# Editing a minibinder against an Acinetobacter IraD/Gp25-like protein

The starting design was a helical minibinder of 79 residues: SDFFKALGLSEEEQKEFDKAAEIAIEELKKARKEEKSSEEFLEKAFEIAQKIGKKLGMSKKNTQILIAFVLDRLTEILN

Its target was an IraD/Gp25-like domain-containing protein from Acinetobacter, or possibly one domain of it: MMSCSTGQLLQDEIDSIQQSLTDILSTPLNLRIMRRNYGSRLADLIDQPVNDALIVQLYSAIYTPILRWENRISIEKIAVSNISSGGLMIDLEAVHLLSGQSLNLNIPLKMGAIA

Predicted starting complex, target first:
């Protein structure tokens, strides 16, 4: 039987990571160039026609912001689906670095809505 | 390069990453001639960057930085 307090603390950490990732990926970057900004450019990308080049751009646009702003995990795999101008579904396979536990995170993003 | 600088790497680290990145890009150019879809090429690029990171004894974080660079360069190549 696993400890309830230990399981709750890890689940709280996972929930915090889920919220952090959602915030990072759904926040548009500042339009000013040459400055590092919190967020991603996903909203701009999903307005474009879906093709092989866009899929590569999406992977890069997801991977780099997470690497920069969410240090508690390591990304193992990214899958995207339901791509439209209104949003997309992101499935991440990750490792929680402190515990070594594998995580499967599902991040539905709605684009075009501010906060 | 400017990519690595933006991630906060020192000039010495940038030089070492540039070497790893050059090796990765050369392997990717070879692999591109054999891969038919961008999705297959993306998976191969990810694998190449991970293998180079492990071969060079790079930390997990540094390997992730190399992966991010490779993915970024693929988007430029496809444009």
């Amino acid at each position: 039987m696993m400890s309830c307090s230990t399981g709750q603390l890890l689940q709280d950490e996972i929930d915090s990571i889920q919220q952090s990732l959602t915030d990072i990926l759904s926040t548009p970057l500042n339009l000013r160039i040459m400055r590092r900004n919190y967020g991603s450019r996903l909203a701009d990308l999903i307005d474009q026609p879906v093709n092989d080049a866009l899929i590569v751009q999406l992977y890069s646009a997801i991977y780099t912001p997470i690497l920069r702003w969410e240090n508690r995990i390591s990304i193992e795999k990214i899958a995207v689906s339901n791509i439209s101008s209104g949003g997309l579904m992101i499935d991440l396979e990750a490792v929680h670095l402190l515990s070594g536990q594998s995580l499967n995170l599902n991040i539905p993003l709605k684009m075009g809505a501010i906060a | 390069s400017d990519f690595f600088k933006a991630l906060g790497l020192s000039e010495e680290e940038q030089k070492e990453f540039d070497k790893a990145a050059e090796i990765a890009i050369e392997e990717l150019k070879k692999a591109r001639k054999e891969e038919k879809s961008s999705e297959e090429f993306l998976e191969k690029a990810f694998e190449i960057a991970q293998k180079i990171g492990k071969k060079l004894g790079m930390s997990k974080k540094n390997t992730q930085i190399l992966i991010a660079f490779v993915l970024d360069r693929l988007t430029e190549i496809l444009n």

All structures and binding effects described here were inferred by computation, and none was measured.

The starting design sat mainly against a helical stretch of the target, using its third and fourth helices. From helix 3, S38 met target D52, L42 lay against target V56 and Y59, and F46 reached target Y63. From helix 4, I67, A68 and L71 gathered around that same Y63, with L71 also touching target S60, while L74 and L78 covered target V56. Binder Q64 rested against target L67 and S74 and formed a hydrogen bond with the serine. In helix 1, binder A6 made a backbone hydrogen bond to target R68.

Each mutant was built from the best design so far, called the template, and compared with it. Edits always refer to binder positions.

1. Applied to the starting design, A68L was predicted to disfavor binding. The alanine in helix 4 had touched only target Y63, whereas leucine also reached target T64 and L67. Elsewhere, binder E43 gained a salt bridge to target K77 and binder F46 met target I78, but binder L71 lost contact with target Y63. The larger side chain may have shifted the helix out of its close fit, at a cost the new contacts did not repay. The edit was dropped.

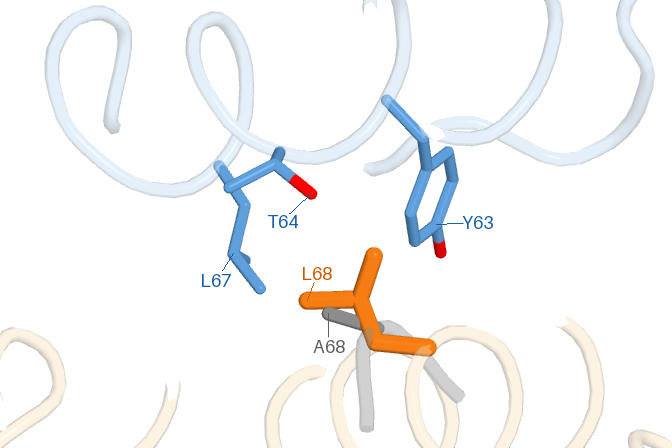
A68L beside target Y63, T64 and L67, with the old side chain in gray, the new one in orange and target residues in blue. The close-ups each come from a single predicted structure, whose polar contacts are dashed; the description keeps to bonds found in a majority of the models.

2. With Q64E, predicted binding came out about equal to the template's. Glutamate kept the hydrogen bond and packing with target S74, though it lost glutamine's contact with target L67. The two side chains are similar in shape and both accept hydrogen bonds, which probably let either one partner the serine hydroxyl. The template retained Q64.

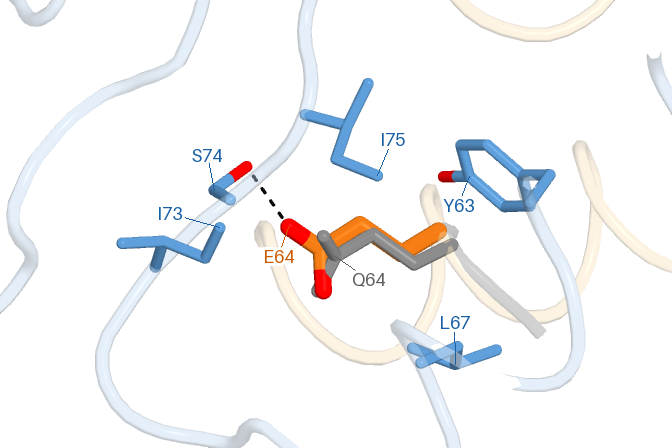
Q64E with target Y63, L67, I73, S74 and I75.

3. I67T likely favored complex formation, according to the prediction. Both isoleucine and threonine leaned from helix 4 onto target Y63, so the contacts did not explain the gain. Threonine is branched like isoleucine but smaller and more polar, and either difference might have suited the space beside the tyrosine. This mutant became the template.

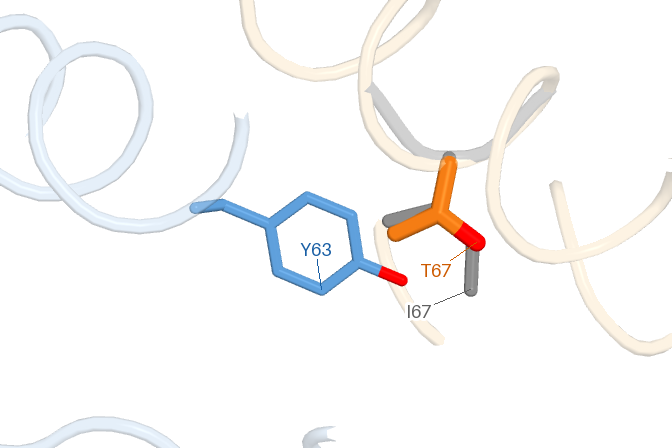
I67T next to target Y63.

4. Applied to the new template, L42E was predicted to disfavor binding strongly. The leucine in helix 3 had rested against target Y59, but the mutant could not be placed reliably on the target, so its contacts were unknown. Burying a carboxylate means stripping away its water, and an aromatic neighbor probably offered little in return. L42 stayed.

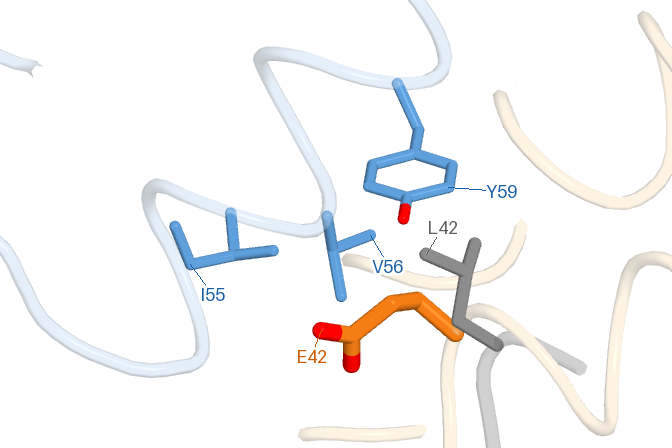
L42E with target I55, V56 and Y59.

5. With L71S, computed binding came out far weaker than for the template. Leucine had spanned target S60 and Y63 from helix 4, and with serine no dependable arrangement of the complex emerged. A short, polar side chain would leave much of that surface uncovered, which suggested that the leucine's nonpolar bulk mattered. The edit was not kept.

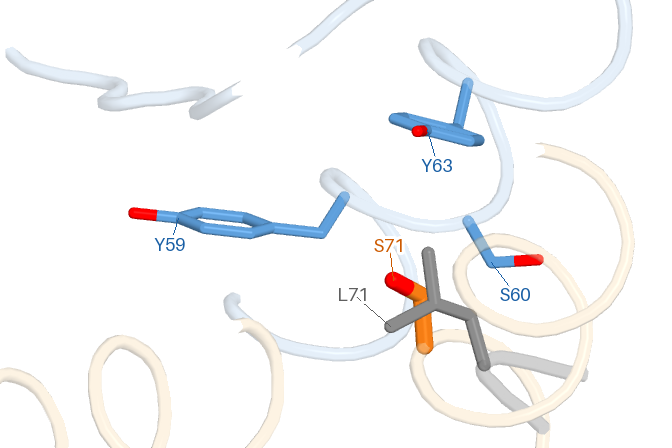
L71S with target Y59, S60 and Y63.

6. A68T was expected to disfavor complex formation by a wide margin. Alanine had sat against target Y63, while the threonine mutant's placement was too uncertain to interpret. Threonine branches right beside the backbone and is less suited to helices than alanine or leucine. In a cramped spot, that could explain why it fared even worse than the larger leucine. The template was unchanged.

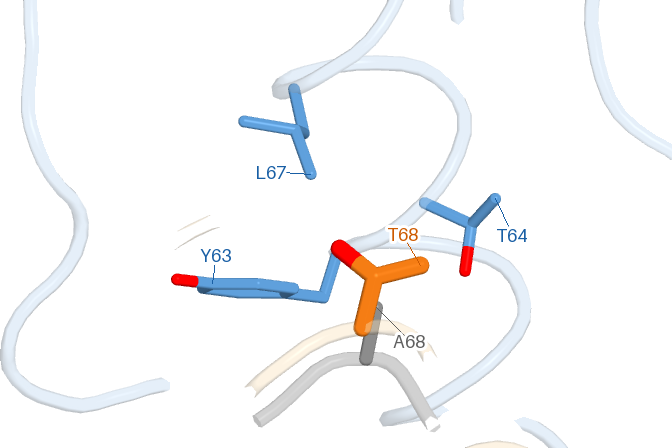
A68T with target Y63, T64 and L67.

7. Applied to the template, S38N disfavored binding in the model. Asparagine touched target D52 from helix 3, as serine had. Contacts also appeared between binder L42 and target V56, binder K61 and target L67, and binder Q64 and target S74. None of this accounted for the decline, although the shorter serine may simply have fitted better beside the aspartate. S38 was retained.

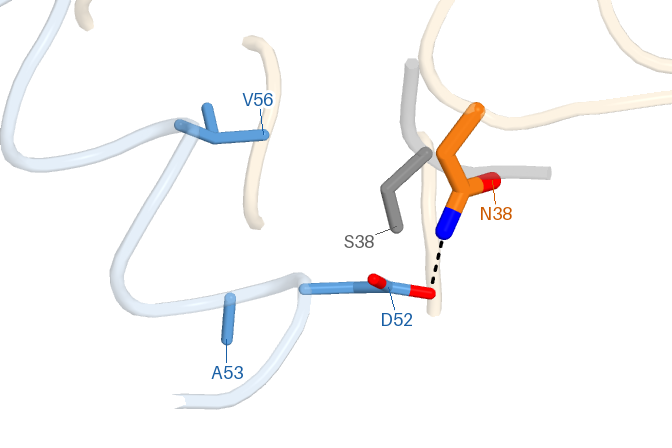
S38N with target D52, A53 and V56.

8. With L71P, modelled binding came out far weaker than for the template. Leucine had covered target S60 and Y63, but the mutant yielded no trustworthy bound structure. Proline lacks both leucine's reach and the backbone amide hydrogen that a helix needs. It probably removed useful packing and distorted helix 4 as well, and the edit was discarded.

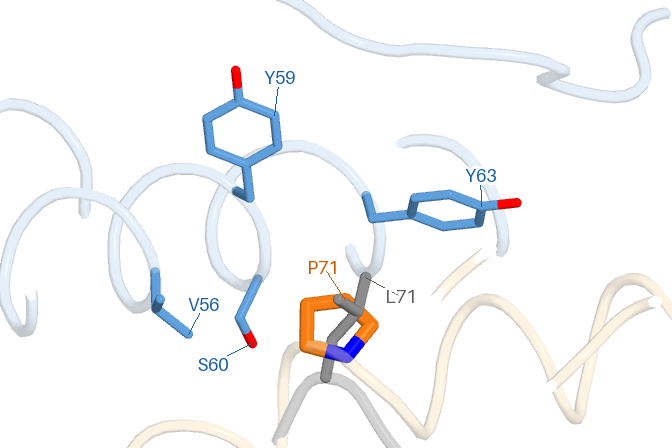
L71P with target V56, Y59, S60 and Y63.

9. A68G was predicted to favor complex formation. Alanine had pressed against target Y63, which glycine only grazed. Meanwhile binder L7 gained contact with target L67, binder F46 reached target E76, and binder S38 formed a hydrogen bond to target D52. Glycine usually costs a helix some stability, but losing the methyl group may have let the two proteins settle closer together. That reading agreed with the setbacks from leucine and threonine here. The template now carried I67T+A68G.

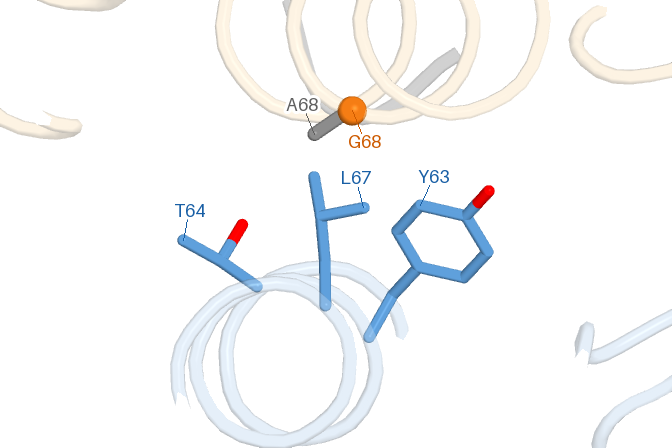
A68G with target Y63, T64 and L67.

10. Applied to this template, F46Y strongly disfavored predicted binding. Phenylalanine had nestled against target Y63, I75 and E76 from helix 3, whereas tyrosine made only glancing contact with target Y59, Y63 and I78. The added hydroxyl may have lacked room or a hydrogen-bonding partner, forcing the ring out of position. Binder L42 gained contact with target V56, and binder Q64 a hydrogen bond to the backbone of target I75, but these did not compensate. F46 stayed.

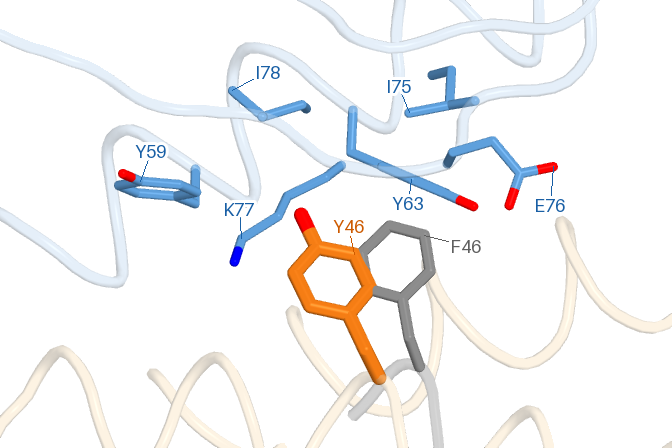
F46Y with target Y59, Y63, I75, E76, K77 and I78.

11. With N79L, computed binding came out much weaker than for the template. The asparagine at the binder's C terminus had only brushed target A53 and Q57. Leucine settled more firmly on target Q57, but the hydrogen bond from binder S38 to target D52 disappeared. The new packing may have nudged this end of the interface out of alignment, though the contacts hardly explained so large a loss. The edit was dropped.

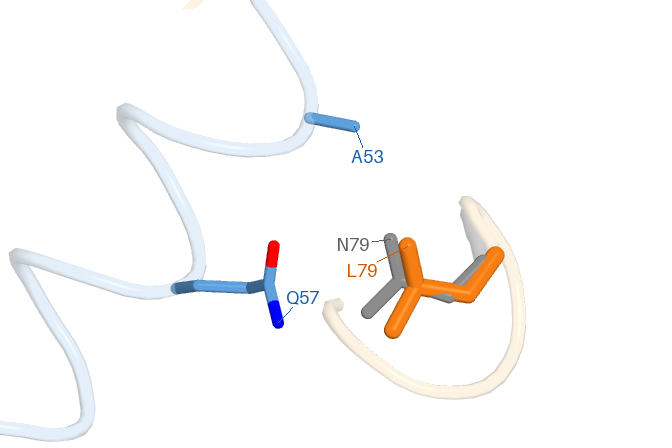
N79L near target A53 and Q57.

12. L78E likely disfavored complex formation, and the predicted loss was large. Near the end of helix 4, glutamate still touched target V56, as leucine had. The difference was therefore probably chemical: valine offers a nonpolar surface that suits leucine but cannot stabilize a charge. The template kept L78.

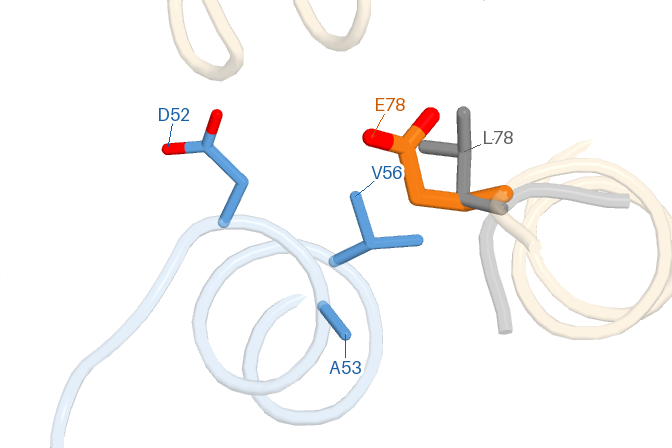
L78E with target D52, A53 and V56.

13. Applied to the template, K61R was predicted to favor binding. Lysine, early in helix 4, had scarcely reached target L67 and N71. Arginine lay against target L67 and formed a hydrogen bond to its backbone. Its longer reach and broad guanidinium group probably made the backbone carbonyl easier to engage while preserving the positive charge. The template became I67T+A68G+K61R.

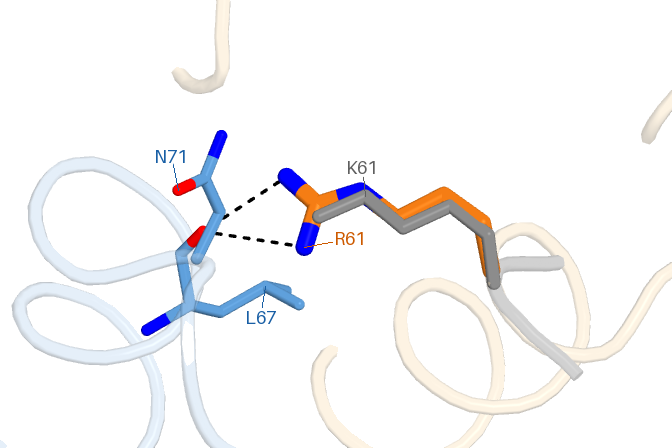
K61R near target L67 and N71.

14. With L71F, modelled binding came out far weaker than for the template. Phenylalanine kept leucine's contacts with target S60 and Y63 and added target Y59. Binder L42 traded target I78 for target I55 and V56, and binder K60 met target L97. However, binder A6 lost its backbone hydrogen bond to target R68, and binder S38 lost contact with target Y59. Such scattered changes suggested that the bulky ring had tilted the binder. Together with the serine and proline mutants, this pointed to a need for leucine's shape as well as its nonpolar character, and L71 remained.

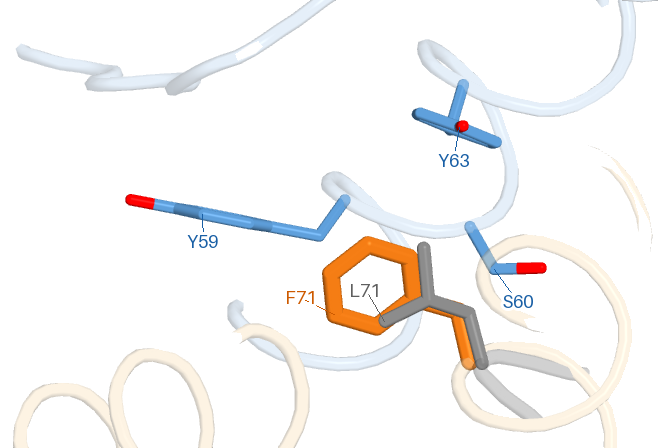
L71F with target Y59, S60 and Y63.

15. F46Y, now made on the template containing R61, was again expected to disfavor complex formation strongly. Close packing against target Y63, I75 and E76 once more gave way to light contact with target Y59, Y63 and I78. Binder L42 exchanged target I78 for target V56, binder S38 left target Y59, and binder Q64 lost its hydrogen bond to target S74. The repeat supported the inference that this site accommodated the hydroxyl poorly. The edit was not kept.

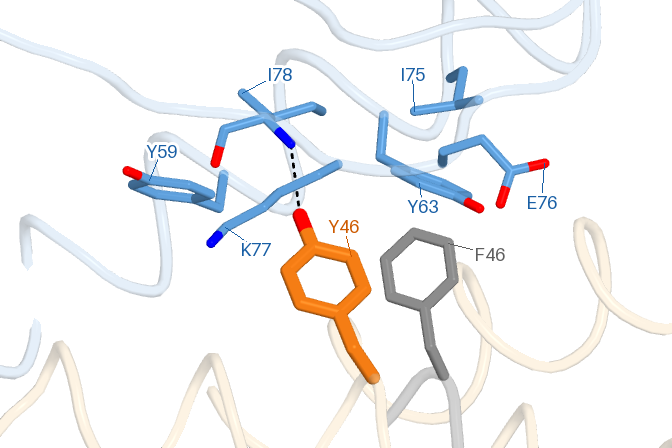
F46Y among target Y59, Y63, I75, E76, K77 and I78.

16. Applied to the template, E43D was roughly binding-neutral in the prediction. The glutamate in helix 3 had made no consistent contact with the target, while aspartate formed a salt bridge to target K77. Salt bridges near a protein's surface often add little, because water already stabilizes both charges, and that may have been true here. The template retained E43.

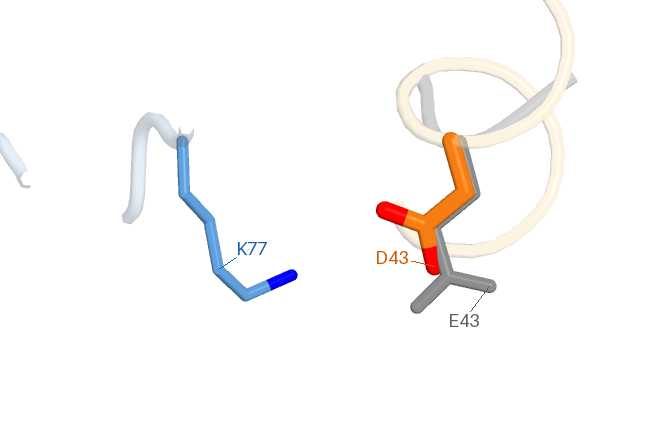
E43D next to target K77.

17. With A6L, predicted binding came out about the same as for the template. Leucine preserved the backbone hydrogen bond that alanine had made from helix 1 to target R68, and it added no packing. Because the interaction used the main chain, the choice of side chain probably mattered little. The edit was not carried forward.

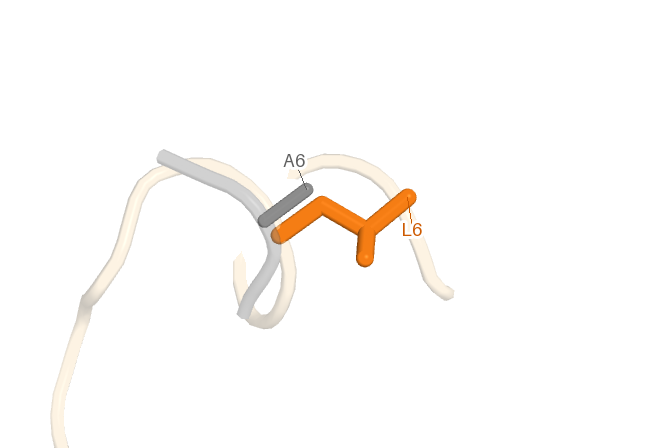
A6L, with no target residue close enough to be drawn.

The best design overall was I67T+A68G+K61R, which had a confidently modelled interface and was predicted to bind far better than the starting design: SDFFKALGLSEEEQKEFDKAAEIAIEELKKARKEEKSSEEFLEKAFEIAQKIGKKLGMSKRNTQILTGFVLDRLTEILN

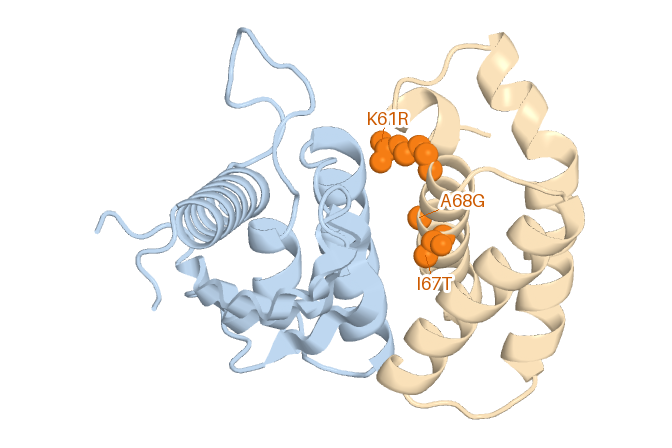
The whole final complex, with the target in pale blue, the binder in pale orange and the side chains changed by I67T+A68G+K61R as orange spheres.

Taken together, the predictions favored a closely fitted nonpolar core along target V56, Y59 and Y63. On the binder, that meant phenylalanine at 46 against target Y63, I75 and E76, leucine at 71 against target S60 and Y63, leucine at 42 against target Y59 and I78, and leucine at 78 against target V56. Beside target Y63, smaller binder residues did better, with threonine at 67 and glycine at 68. Binder F3, L7, I65, L74 and T75 also packed in the final interface, but their preferences were not tested.

Around the core, the predictions favored well-placed hydrogen bonds: serine at binder position 38 for target D52, arginine at 61 for the backbone of target L67, and glutamine or glutamate at 64 for target S74. Binder positions 6 and 43 tolerated the edits tried without benefiting from them. The changes to avoid were a negative charge at 42 or 78, a ring hydroxyl at 46, added bulk at 38 or 68, leucine at 79, and a small polar, helix-breaking or aromatic replacement at 71. Extra contacts alone were a poor guide to predicted binding, since several mutants gained them and still fared worse.